# Nanobody substitutions against an ASCH domain

The target was an ASCH domain-containing protein, and the sequence used may represent just one domain of it.

Target sequence: MKFTAMKILTLIIKQKWFDAILSGEKTVETREVRPTNTKYISYRDNNTGKVYKKDSDVPESAWDSEKGVDTVINHYDAIQFWVGYEKNRPGALVEVKGVELVDVCDEETKEPIVYEHNGNEYTMTEIDYHLGKVIEKMNC

Starting nanobody: QVQLVESGGGLVQPRGSLRLSCAASGFTVRKAVMSWYRQAPGKEREMVSTISGRNGHTNYSDSVKGRFTISRDNAKNTVYLHMNSLKPEDTAVYYCNAKSRRGNPWGQGTQVTVSS

This is the structural model for those sequences.
């Protein structure tokens, strides 16, 4: 493949965690994945192979089928971090080495934490981006 | 009334396979979080596997990862646990659980025994 353009995820982060990323102390960036987010995952209709960004766009027939619908993790080569929204905000472009989805469980009961959205129950799911090298810094 | 009924437990040899079923009534499995738990004698109940409602995201405990598969048949309103490469430490009563808008039932449990 000759394509060299990077796919970049843009995230806002607090200064404390930004500093920890730059120092190498923080090697995993964790975000909650909810049905209203389109950044982290997409949905594959297993009958047709078609991928949709929003769960509401997937045909109901796919949800009702035996094959159903699978979660697909959106691919990113790097994360562009910004500290806040100010004009001269600090930033860094950081390599992504790996990614995984992780369910959150209650420490005491060991049961998955569950929430409701539009009549459907979901496990509380986080996405873990395993960070690599700092590619570029801005306003540091 | 929401209800779960497990079946498919039994005696199986080490390295064997078994499929557990959990038939649901009173709610729709594709809208619920469906889970398998197990409890061995003298131990606390532990989560084995979970399938998230609409999006079908699956999760497994480390002890069963790579050997067990959770699945569901939405047309039959049933959840399965496909158990492969079974070990004596998998011996337990297996329970199905749901988190749904209409209730959070538990099944009665089905015994799985792995011994030569």
């Amino acid at each position: 493949m000759k394509f060299t353009a990077m796919k970049i995820l843009t995230l806002i982060i607090k200064q404390k965690w930004f500093d920890a990323i730059l120092s190498g102390e923080k090697t995993v960036e964790t975000r909650e994945v909810r049905p209203t987010n389109t950044k982290y995952i997409s949905y594959r209709d297993n009958n047709t192979g078609k991928v949709y960004k929003k769960d509401s766009d997937v045909p109901e027939s796919a949800w009702d089928s035996e094959k159903g619908v699978d979660t697909v993790i959106n691919h990113y080569d790097a994360i562009q971090f910004w500290v806040g929204y100010e004009k001269n905000r600090p930033g860094a472009l950081v390599e992504v080495k790996g990614v995984e989805l992780v369910d959150v469980c209650d420490e005491e009961t060991k049961e998955p934490i569950v929430y409701e959205h539009n009549g459907n129950e979901y496990t509380m799911t986080e996405i873990d981006y395993h960070l690599g090298k700092v590619i570029e810094k801005m306003n540091c | 009334q929401v209800q779960l009924v497990e079946s498919g437990g039994g005696l199986v040899q080490p390295r064997g396979s078994l499929r557990l079923s959990c038939a649901a009534s009173g709610f729709t499995v594709r809208k619920a979080v469906m889970s398998w738990y197990r409890q061995a004698p003298g131990k606390e109940r532990e989560m084995v596997s979970t399938i998230s409602g609409r999006n079908g995201h699956t999760n497994y405990s480390d002890s069963v990862k790579g050997r067990f598969t959770i699945s569901r048949d939405n047309a039959k309103n049933t959840v399965y646990l496909h158990m492969n490469s079974l070990k004596p430490e998998d011996t337990a009563v297996y329970y199905c659980n749901a988190k749904s808008r209409r209730g959070n039932p538990w099944g009665q449990g089905t015994q799985v025994t792995v011994s030569s």

The site combined helical residues (D55, E60, W63, D64), strand residues (including I41, Y43, L101 to D103 and N120 to T123) and loop residues such as E111 and P112. Numbering is sequential along each chain and follows no antibody scheme.

All structures and binding outcomes here were computed, and none was tested by experiment. Each mutant was built from the template, meaning the best design so far, and compared with it. Substitutions always refer to the binder.

## K99L

In CDR3, K99 formed a salt bridge with target E111 and lay against V114. The prediction for K99L against the target was strongly unfavorable. The mutant could not be placed with confidence, and the template was kept. Leucine offers nothing to a carboxylate, so the lost charge pair may have mattered.

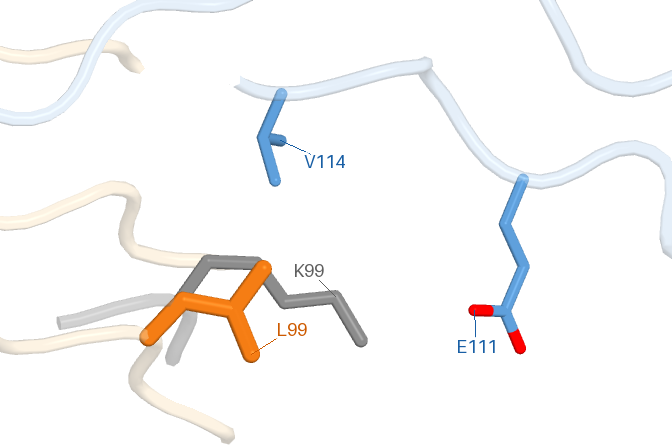
K99L beside target E111 and V114, with the old side chain gray, the new one orange and target residues blue. Throughout, dashed lines are the polar contacts of just the one model drawn; the text counts only contacts that most of the models share.

## R101S

R101, also in CDR3, touched target E116 and G119 and paired its charge with E116. Binding was modelled for R101S, which neither helped nor hurt. Serine only grazed E116 and E121, and binder N55 lost contact with target Y122. This salt bridge appeared dispensable, but the template stayed as it was.

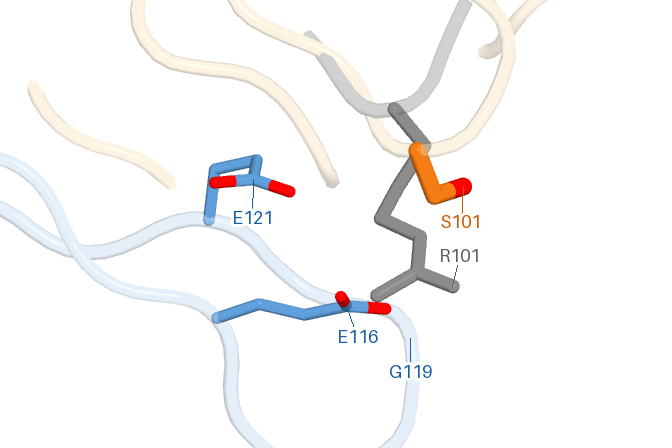
R101S with target E116, G119 and E121.

## V33H and S52H

V33 in CDR1 nestled against target V114 and E121 to T123, while S52 in CDR2 touched T123 and hydrogen-bonded to its backbone. With both histidines installed, the nanobody was predicted to be a far inferior binder. No reliable pose emerged, and the pair was dropped. Two rings may have crowded a space suited to small side chains, though either could have been responsible.

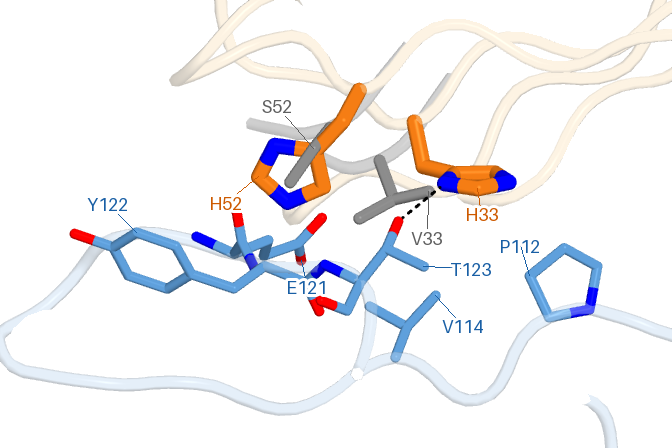
V33H and S52H with target P112, V114 and E121 to T123.

## V33Y and R54M

This mutant changed V33, against the same target residues, and R54 in CDR2, which formed a salt bridge with target E60 and touched W63 and N120. What the pair did to predicted binding was reduce it sharply. Its position on the target was uncertain, and it was discarded. Added bulk at 33, lost charge at 54, or both could explain this.

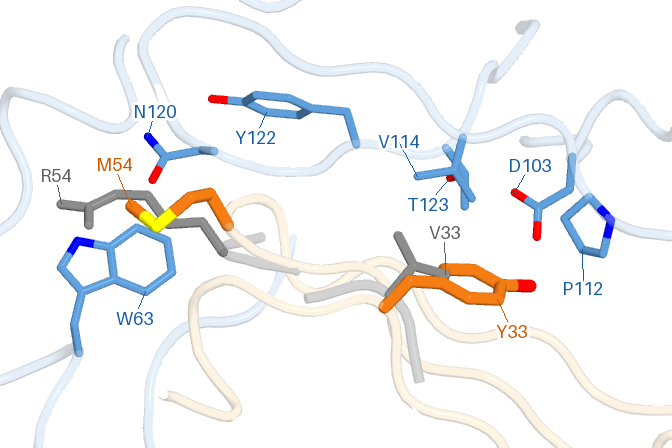
V33Y and R54M among target residues including W63, V114, N120, Y122 and T123.

## R30F and G53K

R30 in CDR1 made salt bridges to target E60 and D64 and rested on W63. G53 in CDR2 shared a backbone hydrogen bond with target E121. The computed verdict on R30F with G53K was strongly unfavorable. The complex was too uncertain to interpret, and neither substitution was kept. A long lysine might not fit where backbones meet, but its effect could not be separated from the phenylalanine's.

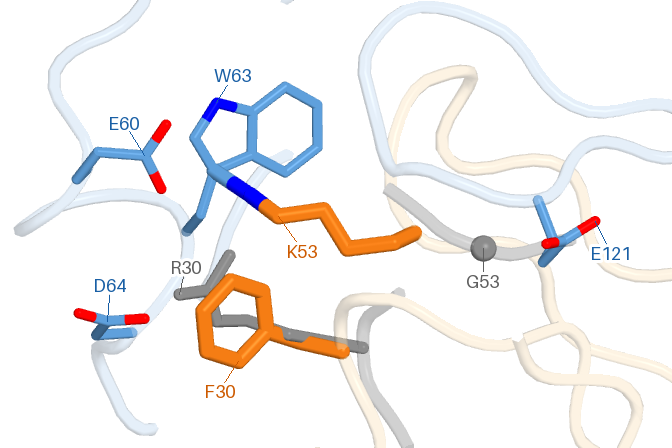
R30F and G53K with target E60, W63, D64 and E121.

## R30Q

Here R30, with its two salt bridges and its contact with target W63, was changed alone. Binding was evaluated for R30Q, which was predicted to help, and this mutant became the template.

Glutamine merely brushed target W63 and N120, and the gains lay elsewhere. Binder Y37 hydrogen-bonded to target E111, while binder S52 reached Y122 and moved its hydrogen bond from the backbone of T123 to the side chain. A shorter, neutral residue perhaps let the rest of the interface settle.

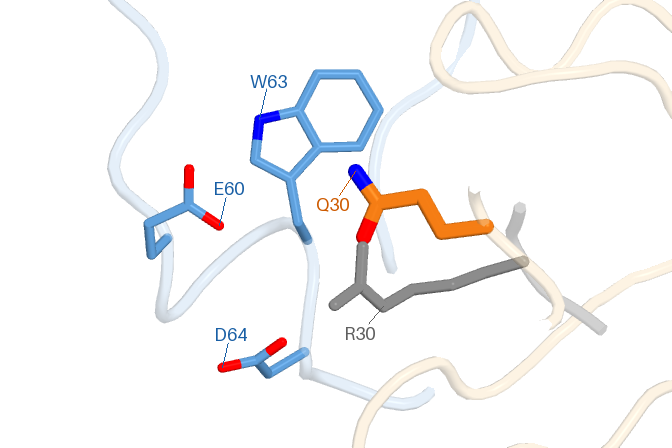
R30Q with target E60, W63 and D64.

## K31R

K31 in CDR1 lay against target N120 and made a backbone hydrogen bond with E121. With arginine installed, the model gave a much inferior binder, which was set aside.

R31 kept the backbone bond but lost N120, which binder R54 now touched. Binder S52 left target Y122 and regained the T123 backbone. The broader guanidinium group may have fitted poorly, although these modest changes hardly explained so large a drop.

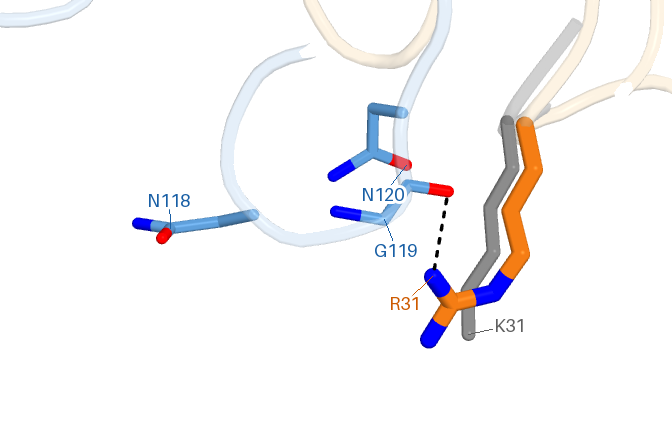
K31R with target N118, G119 and N120.

## Q30W and R54V

Q30 made only glancing contact with the target, whereas R54 paired with E60 and leaned on W63. The computed effect of Q30W with R54V was to weaken binding greatly. No dependable pose was found, so the template stood. Valine lacks arginine's reach and charge, but the bulky tryptophan was also a suspect.

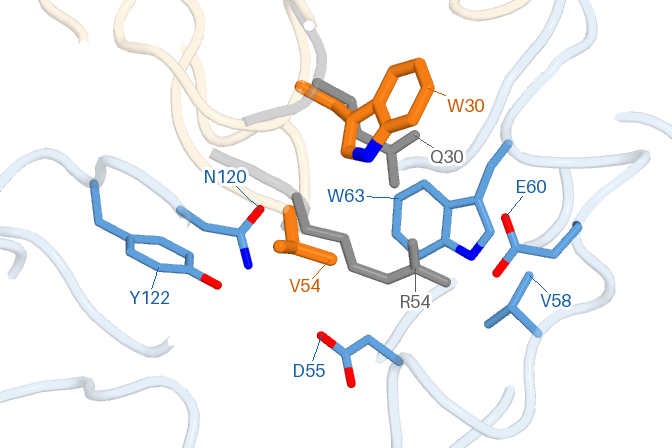
Q30W and R54V laid onto the earlier design's pose, near target D55, E60, W63, N120 and Y122.

## R54Y and R101L

R54 still engaged target E60 and W63, and R101 rested on E116 and G119. For R54Y with R101L, the prediction was highly unfavorable. This mutant also lacked a credible pose and was dropped. Serine had been tolerated at 101, whereas every mutant lacking R54 had fared badly. That pointed toward R54, although it was never changed alone.

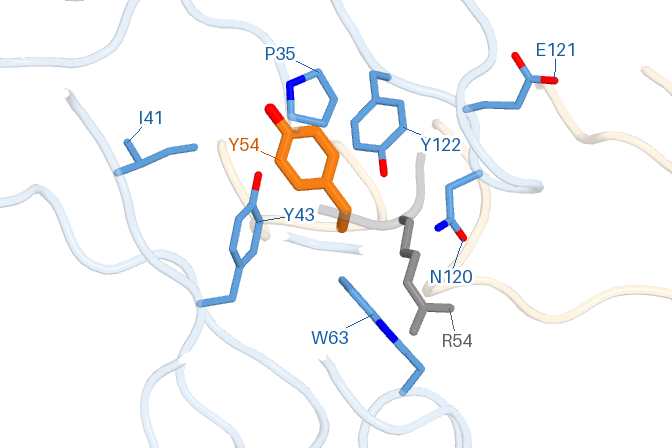
R54Y among target residues including I41, Y43, W63, N120 and Y122.

## N55Q and N59R

In CDR2, N55 touched target Y43, T71 and Y122, and N59 touched D103. Modelling N55Q with N59R showed that the pair hurt predicted binding, and it was not retained.

Q55 kept Y122 and hydrogen-bonded to target T123 and T125, but left Y43 and T71. R59 lay on C105 and P112 without pairing with D103. Binder K31 lost target N120, and binder A75 lost a backbone bond to D64. The new hydrogen bonds apparently did not repay these losses.

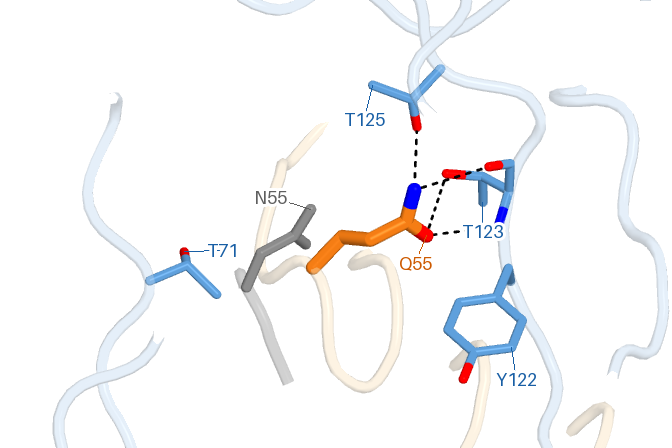
N55Q with target T71, Y122, T123 and T125, the old binder laid onto the new pose.

## S100N

S100 in CDR3 scarcely reached target E121. Carrying S100N, the nanobody was expected to be a far poorer binder, so serine stayed. Asparagine was just as peripheral, and the only contact lost was between binder K31 and target N120. The contacts did not explain the size of the effect, which may have involved the shape of CDR3.

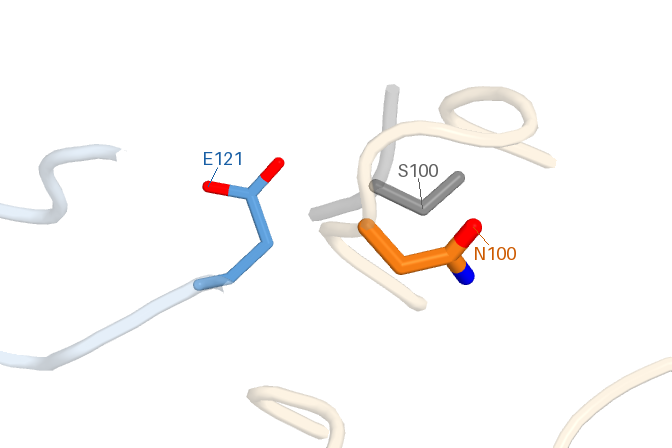
S100N beside target E121.

## G53S and N55L

G53 made its backbone bond with target E121, and N55 sat against Y43, T71 and Y122. What G53S with N55L did to predicted binding was improve it greatly, and both entered the template.

The pose shifted. S53 hydrogen-bonded to the E121 backbone, while L55 packed against target I41 and L101 and bonded to T71 through its own backbone. In CDR1, T28 gained a hydrogen bond to target D64 and Q30 one to the V69 backbone. K31 exchanged N120 and E121 for a salt bridge with E60, and binder V33 left target V114.

Leucine plausibly suited its aliphatic neighbors better than an amide would, and serine was small enough to sit by the strand. Neither could be credited separately.

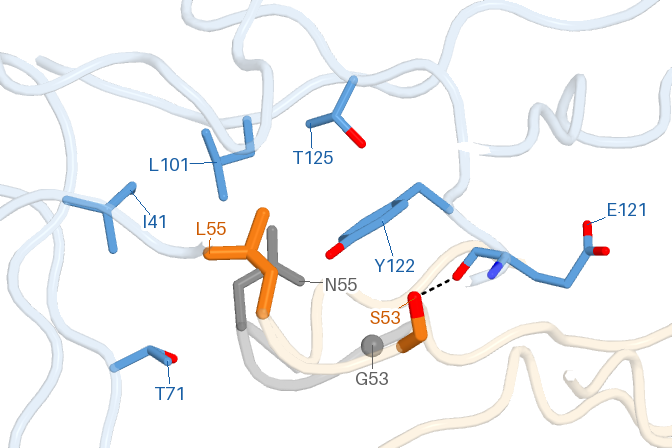
G53S and N55L with target I41, T71, L101, E121 and Y122, the old binder laid onto the new pose.

## L55R and S100T

L55 lay against target I41 and L101, while S100 remained at the fringe near E121. L55R with S100T was computed to be very unfavorable, and the template was unchanged.

R55 formed a salt bridge with target D55 and hydrogen bonds to Y43 and the backbone of target V33, but lost L101. T100 stayed peripheral. Binder V33 lost target E121 and Y122, and binder M47 lost E111. Putting a charge among hydrophobic residues may have been costly, yet S100N had already shown that position 100 could be sensitive.

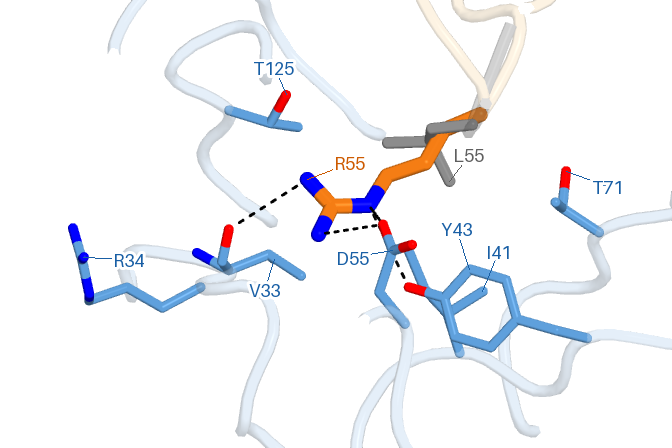
L55R with target V33, I41, Y43, D55 and T71.

## H57V

H57 in CDR2 touched only target L101 in this template. When binding was computed for H57V, the substitution helped, and it was carried forward.

Valine packed along target L101, V102 and D103. Binder L55 traded its backbone bond to T71 for packing against Y43 and T71. Binder V33 lost target Y122, and N59 stopped packing against D103. A compact, branched side chain probably fitted this strand better and extended the hydrophobic contact beside L55.

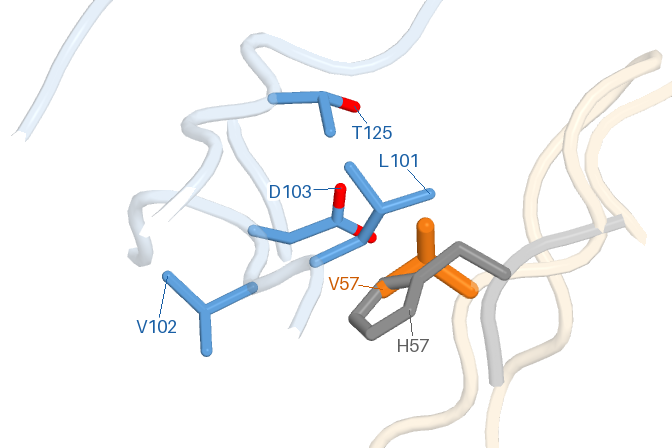
H57V with target L101, V102, D103 and T125.

## T28S and T50E

T28 in CDR1 hydrogen-bonded to target D64, and T50 in CDR2 rested on P112. With T28S and T50E installed, the nanobody was predicted to be an inferior binder, and neither was kept.

S28 bonded to the backbone of target W63 instead. E50 retained P112 but brought a negative charge close to D103. Binder R54 and R101 gained polar contacts, while binder Y37 lost target E111 and binder V33 lost T123. Charge repulsion was a plausible cause, though T28S may have contributed.

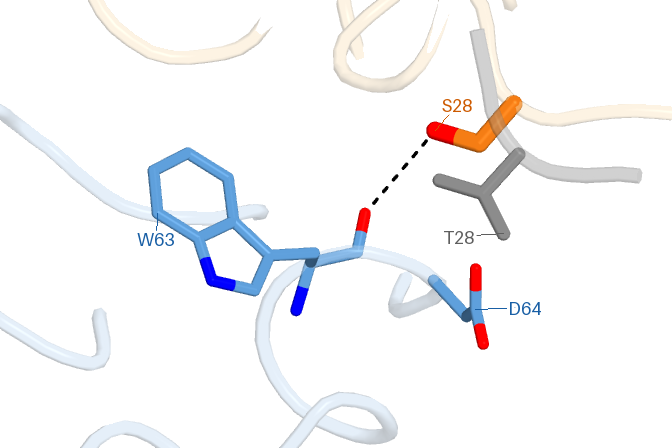
T28S with target W63 and D64.

## The best design

The best design carried R30Q, G53S, N55L and H57V. It had a confidently modelled interface and was predicted to bind far better than the starting nanobody.

Final sequence: QVQLVESGGGLVQPRGSLRLSCAASGFTVQKAVMSWYRQAPGKEREMVSTISSRLGVTNYSDSVKGRFTISRDNAKNTVYLHMNSLKPEDTAVYYCNAKSRRGNPWGQGTQVTVSS

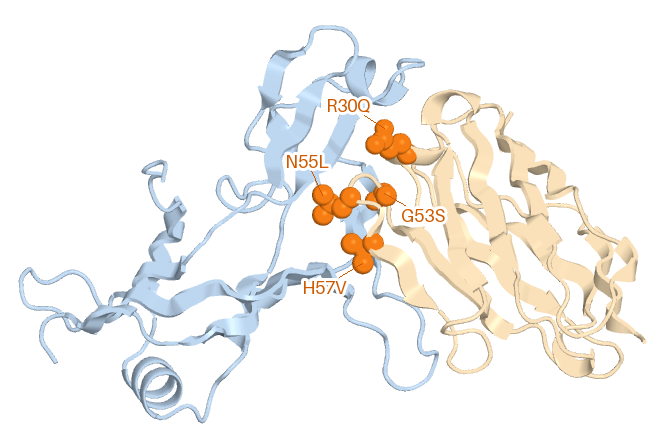
The final complex, with the target pale blue, the binder pale orange and side chains that differ from the start shown as orange spheres.

## What this target wants from a binder

The predictions favored aliphatic side chains in CDR2, with L55 against target I41, Y43, T71 and L101, and V57 along L101 to D103. They also favored small residues at binder positions 33, 52 and 53, facing target E121 to T123.

Positive charge suited particular places. In the final model, binder K31 paired with target E60 and D64, and R54 with D55 and E60, while both lay against W63. At position 30, neutral glutamine was preferred to arginine. Binder T28, Y37 and N59 added hydrogen bonds to target D64, E111 and D103, respectively.

The predictions favored keeping K31, K99 and S100, since a single substitution at each was very costly, whereas position 101 tolerated serine. On the weaker evidence of paired substitutions, they argued against replacing R54, and against rings at 30, 33 or 52, lysine at 53, long polar side chains at 55, and an acid at 50 near target D103.